Scientist: The target is Ferredoxin III from Pseudomonadota: MADFTITLPSGRAWTPKFAESINEEKCIGCGRCFKVCGRDVLQLVGLNDEGERIAVGDDEDDDEYEKKVMTIANPENCVGCEACMKICPKKCYTHSAAQAA

The starting design is an 81-residue minibinder: SQKEKAKAFHDSRYKGMSPESLISDVKDMRKNAKDVVDEMLDEAKNGESEDGFSEDEIKEIGKDINDTIDLIIEFLEFVLS

How does it sit?

Colleague: Binder helix 1 lies against target F4, I6 and F18. Helix 2 runs past target R32, K35, V36 and R39, while helix 3 reaches from target K86 across W14 to P9. These structures and all the binding effects, however plausible, are computed rather than measured.

Scientist: Take the binder substitutions S12→R + T68→E. S12 has no stable partner, while T68 touches target C81 and hydrogen-bonds to K86. Is this bad news for binding?

Colleague: No, good news: predicted binding rises, and this becomes the working design. Binder R12 hydrogen-bonds to the backbone of target Q99 and A100. Binder E68 stays against target C81 and trades the K86 bond for one to W14. Either new attachment could explain the gain.

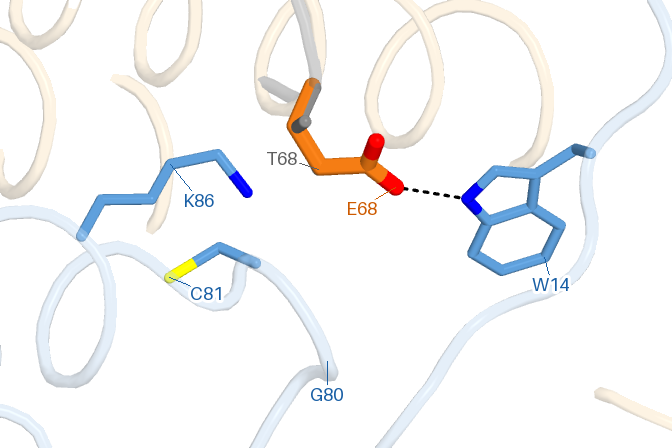
T68→E near target W14, C81 and K86, with the old side chain gray, the new one orange and target residues blue. These views use one predicted model apiece and draw its polar contacts as dashes; the text goes by what most predictions agree on, which may be fewer bonds.

Scientist: Binder Y14 touches target F18 and V79 and hydrogen-bonds to the V79 backbone; binder L80 makes no lasting contact. After Y14→F + L80→A, does binding go down?

Colleague: No, it is predicted to go up, so both substitutions join the working design. F14 keeps the same neighbours without the hydrogen bond, A80 stays free, and binder R12 now touches target A101. A plain ring may suit this nonpolar patch, though the substitutions' effects cannot be separated.

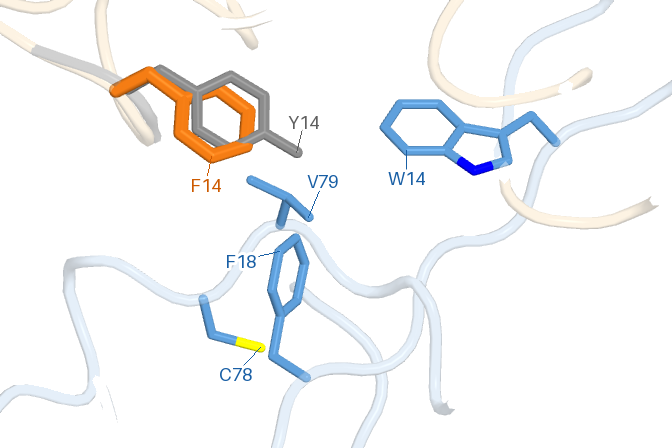
Y14→F beside target F18 and V79.

Scientist: Binder E68 meets target W14 and C81, and binder F78 rests on target P9. Does E68→F + F78→Y tighten or loosen the modelled complex?

Colleague: It loosens it, so the working design stands. F68 touches target C81, E82 and K86 but loses the W14 hydrogen bond, while Y78 keeps its proline contact. Position 68 may prefer something smaller and polar.

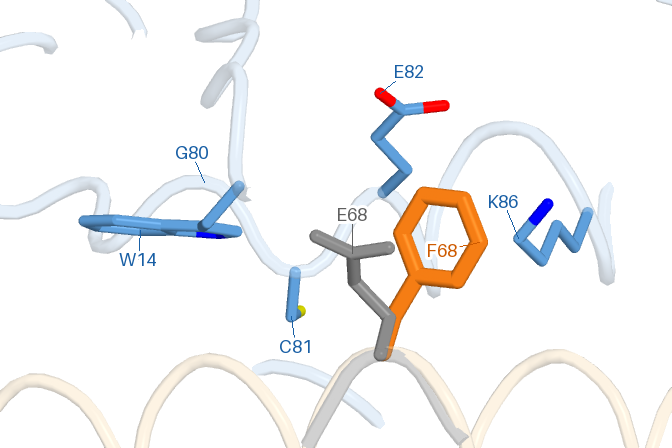
E68→F among target W14, C81, E82 and K86.

Scientist: Binder K5 lies against target F4 and I6 and bonds to the T5 backbone. Does K5→R + F78→M, which also replaces the ring on target P9, gain or lose affinity?

Colleague: Neither; predicted affinity is about the same, and the mutant is set aside. R5 keeps only the backbone bond, while M78 reaches target L8 as well as P9. Small losses and gains may cancel.

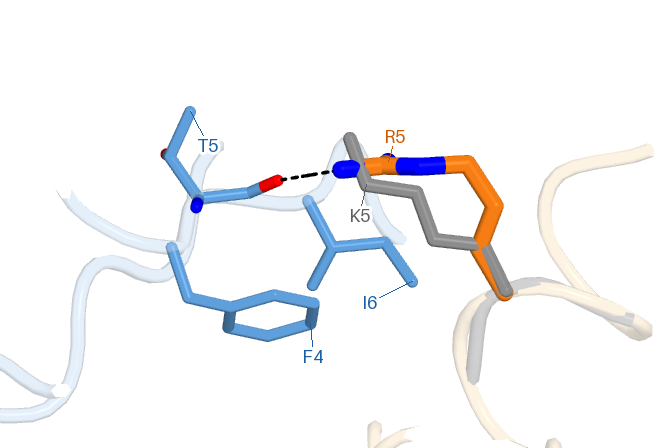
K5→R beside target F4, T5 and I6.

Scientist: Binder K7 has no regular partner, and F78 still sits on target P9. Frankly, is K7→R + F78→M bad news?

Colleague: No, the prediction is neutral news, and neither is kept. R7 finds no partner, and M78 again touches target L8 and P9. Position 78 apparently does not need a ring.

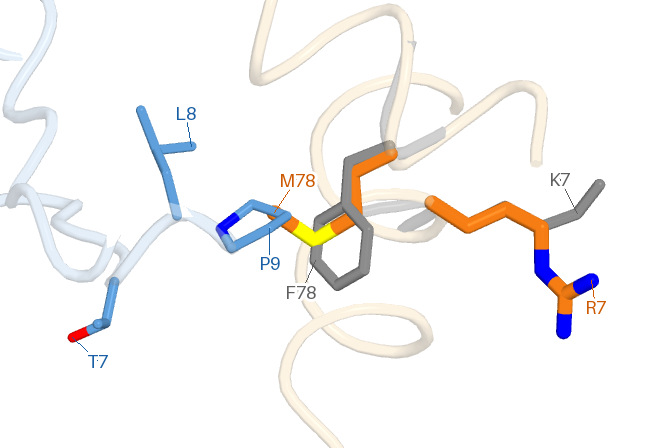
K7→R + F78→M with target T7, L8 and P9.

Scientist: Binder N32 touches target V36, and binder M40 touches target R32 and I87. After N32→M + M40→D, does binding drop?

Colleague: No, it is expected to stay level, leaving the working design unchanged. M32 shifts to target G38, and D40 forms a salt bridge with target R32. That charge pair may offset the lost nonpolar contact.

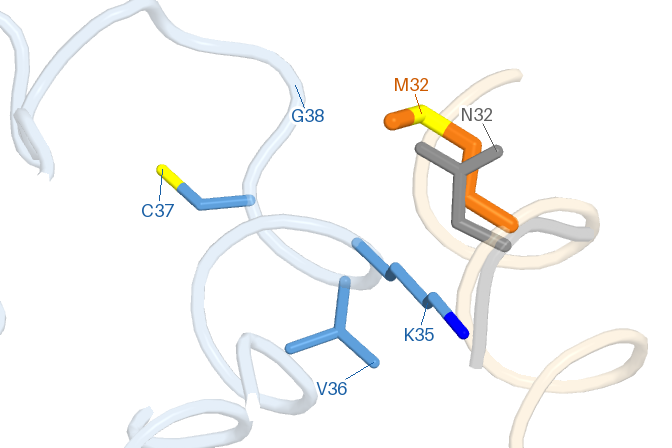
N32→M near target V36 and G38.

Scientist: Binder R12 holds target Q99 through A101, while binder D51 salt-bridges target R32 and touches P89. Does R12→V + D51→E tighten or loosen the complex?

Colleague: It loosens the modelled complex and is dropped. V12 lets go of the target's tail, and E51 retains only target P89. Valine's side chain cannot hydrogen-bond, and glutamate's extra length may misplace the charge; either could matter.

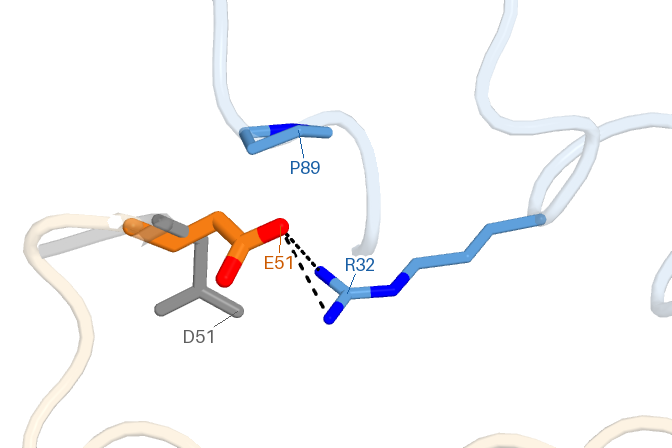
D51→E beside target R32 and P89.

Scientist: Binder S49 has no consistent contact, and D64 leans on target K86. Does S49→A + D64→E gain or lose affinity?

Colleague: Neither; computed affinity is roughly conserved, so nothing carries forward. A49 stays free, while E64 adds a salt bridge to target K86. Perhaps the cost of shedding water cancels the attraction.

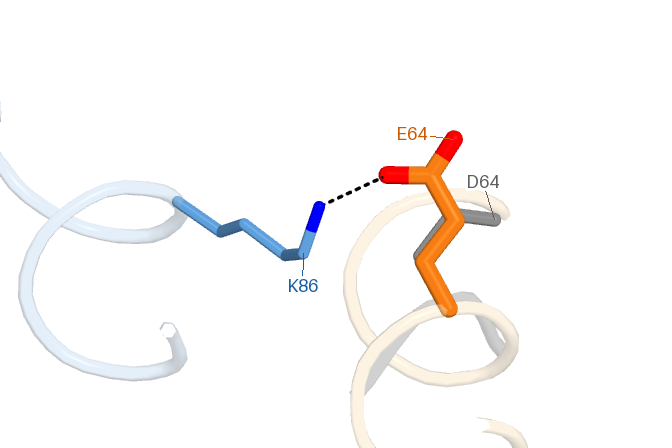
D64→E beside target K86.

Scientist: Binder R13 touches target F18 and E76 and hydrogen-bonds to the backbone of P75, E76 and C78. Binder I61 meets target K86. Is R13→Q + I61→A bad news?

Colleague: Yes, predicted binding suffers, and the mutant is discarded. Q13 keeps only target F18, while A61 still meets target K86. The lost backbone bonds are a likely cause, though trimming I61 may contribute.

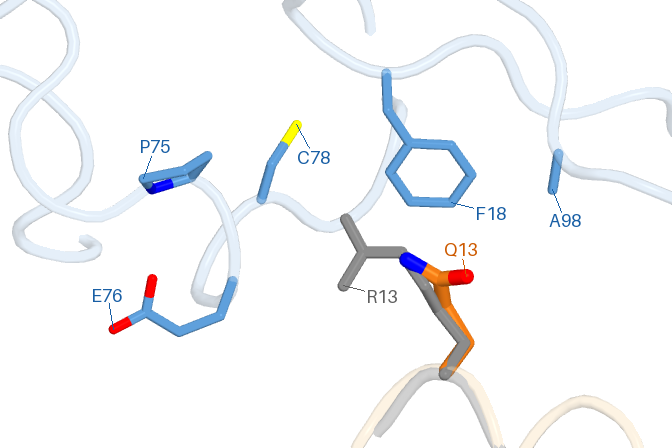
R13→Q near target F18, P75, E76 and C78.

Scientist: Binder D25 salt-bridges target R39, and binder S49 is unengaged. After D25→N + S49→Q, does binding go down?

Colleague: No, it stays about level in the prediction, and the working design remains. N25 only grazes target R39, and Q49 finds no partner. That salt bridge seems to contribute little.

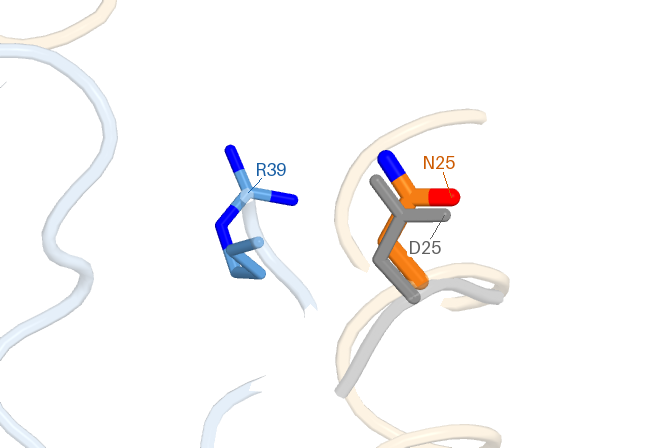
D25→N beside target R39.

Scientist: Binder L22 just brushes target R39 and V79, as binder D70 does target R12. In the model, does L22→F + D70→Y tighten or loosen the complex?

Colleague: It loosens it, so neither stays. F22 settles against target R39 and V79, and Y70 remains marginal. However, binder D25 and V26 lose their close fit with those same target residues, suggesting that F22 displaces its neighbours.

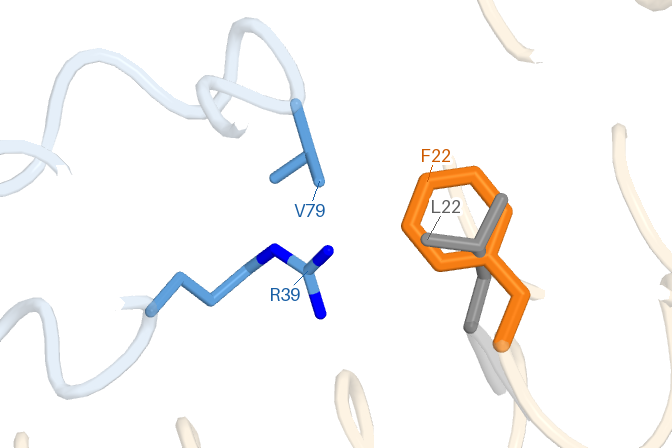
L22→F beside target R39 and V79.

Scientist: Return to binder E68, bonded to target W14, and binder F78, on target P9. Does E68→W + F78→Y gain or lose affinity?

Colleague: It loses a great deal of predicted affinity and is rejected. W68 lies against target W14 without the hydrogen bond or the C81 contact; Y78 stays on the proline. The E68→F mutant also carries Y78, so the steeper loss points to tryptophan, probably through its bulk.

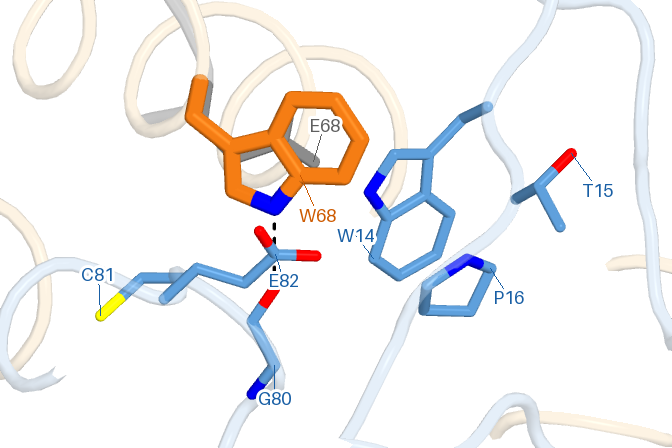
E68→W among target W14, P16, G80 and C81.

Scientist: Binder M40 contacts target R32 and I87, and binder E68 contacts target W14 and C81. Is M40→L + E68→N bad news?

Colleague: No, the computed news is neutral, and the working design holds. L40 keeps methionine's partners, while N68 touches target C81 and hydrogen-bonds to its backbone. A modest polar side chain seems sufficient at 68, even without charge.

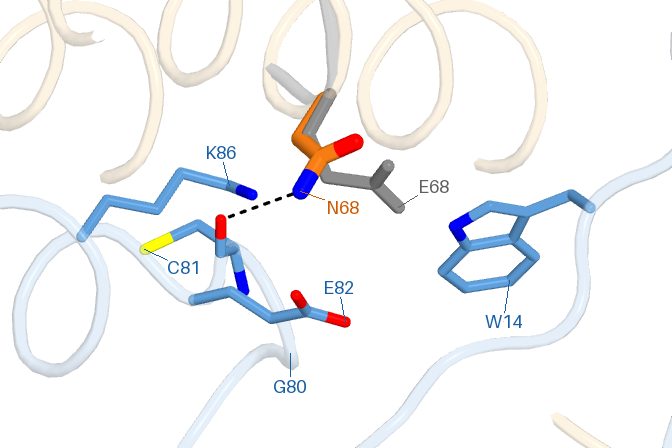
E68→N near target W14, G80 and C81.

Scientist: Binder M29 nestles against target C37, R39 and V79, while binder S49 has no partner. After M29→W + S49→E, does binding fall?

Colleague: Yes, predicted binding falls sharply, and neither is retained. W29 adds target G38 and E49 salt-bridges target R32, but binder V26 loses target V79. Tryptophan may crowd the site, though the contacts alone do not explain so large a drop.

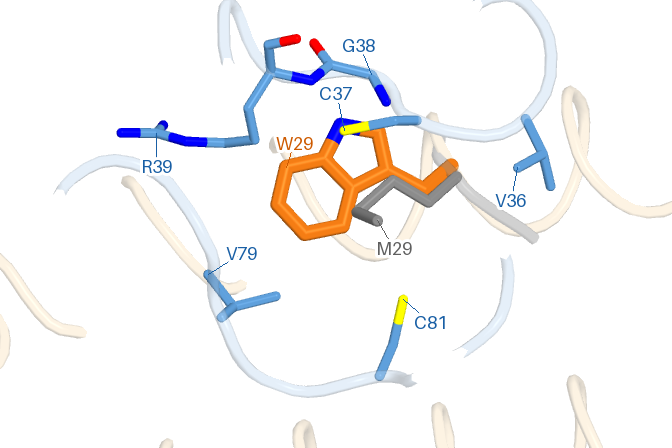
M29→W among target C37, G38, R39 and V79.

Scientist: Binder F9 sits among target F4, W14, P16, F18 and A98. Binder E74 lies along target L8 through S10, hydrogen-bonds to S10 and salt-bridges target R12. Does F9→R + E74→V tighten or loosen the complex?

Colleague: It greatly loosens the modelled complex and is dropped. R9 keeps only target F4, V74 keeps only target L8, and binder R12 releases the target's tail. A charge probably suits the nonpolar pocket poorly, and valine cannot replace glutamate's polar bonds; their shares are unclear.

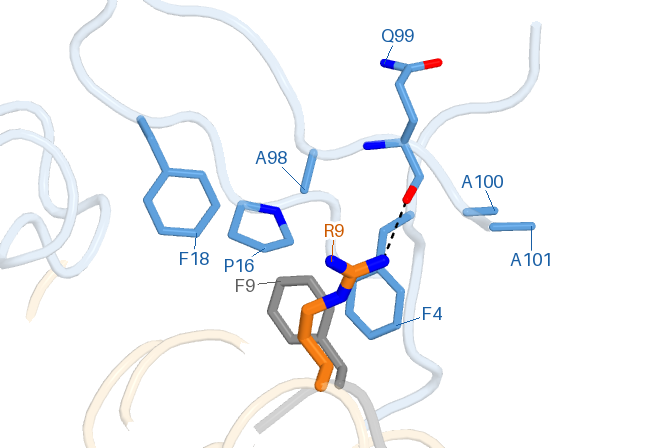
F9→R near target F4, P16, F18 and A98 through A101.

Scientist: Binder R13 grips the target backbone at P75, E76 and C78, and binder L71 touches target R12 and W14. Does R13→N + L71→V gain or lose affinity?

Colleague: It loses predicted affinity, so the working design stays. V71 keeps leucine's partners, but N13 retains only target F18. As with glutamine, a shorter, neutral side chain seems unable to hold that loop.

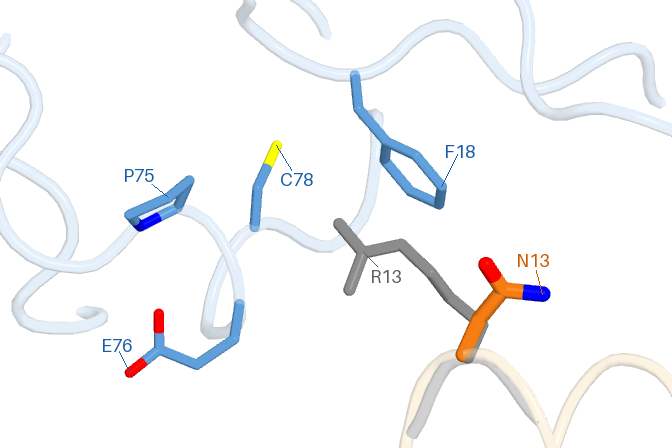
R13→N near target F18, P75, E76 and C78.

Scientist: With binder F9 in the target's aromatic pocket and binder R13 on that loop, is F9→L + R13→I bad news?

Colleague: Yes, predicted binding suffers badly, and neither is kept. L9 touches only target F4, I13 only target F18, and binder R12 loses part of its hold on the tail. Leucine may underfill the pocket, while isoleucine cannot supply arginine's hydrogen bonds.

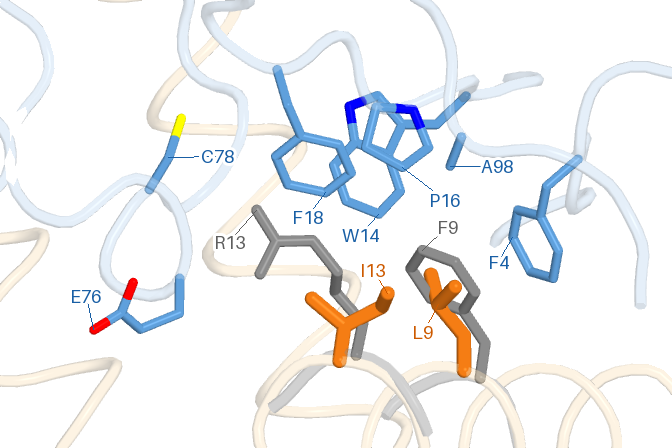
F9→L + R13→I with target F4, W14, F18, E76 and C78.

Scientist: Which design comes out best overall?

Colleague: The one carrying S12→R + Y14→F + T68→E + L80→A, predicted to bind far better than the start, with a confidently modelled interface: SQKEKAKAFHDRRFKGMSPESLISDVKDMRKNAKDVVDEMLDEAKNGESEDGFSEDEIKEIGKDINDEIDLIIEFLEFVAS

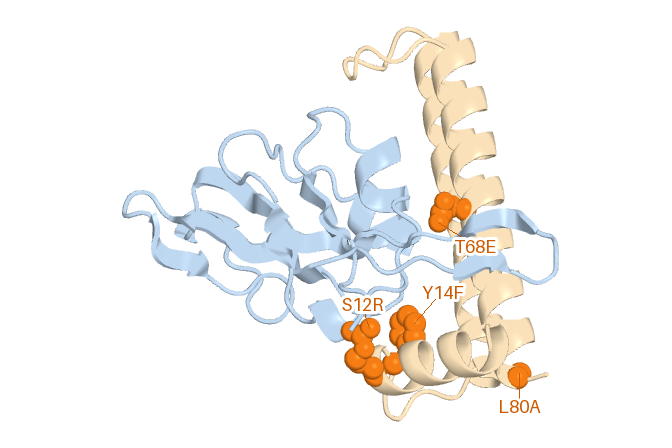
The final complex, with the target pale blue, the binder pale orange and side chains that differ from the start as orange spheres.

Scientist: So what does this target want from a binder?

Colleague: Reading cautiously from paired substitutions, the predictions favor phenylalanine at binder position 9, in the pocket around target F4, W14 and F18, and at 14, against target F18 and V79. They favor arginines at binder 12 and 13 to hydrogen-bond with the backbone of the target's tail and its P75 to C78 loop. They also favor a flexible methionine at binder 29, a modest polar residue such as glutamate or asparagine at 68, and probably glutamate at 74, facing target S10 and R12.

Binder positions 25, 40, 64 and 78 appear more tolerant, and extra salt bridges bring no evident gain. The predictions argue against shortening the binder's arginines at 12 and 13, removing the ring at 9, or introducing bulky aromatics at 22, 29 and 68.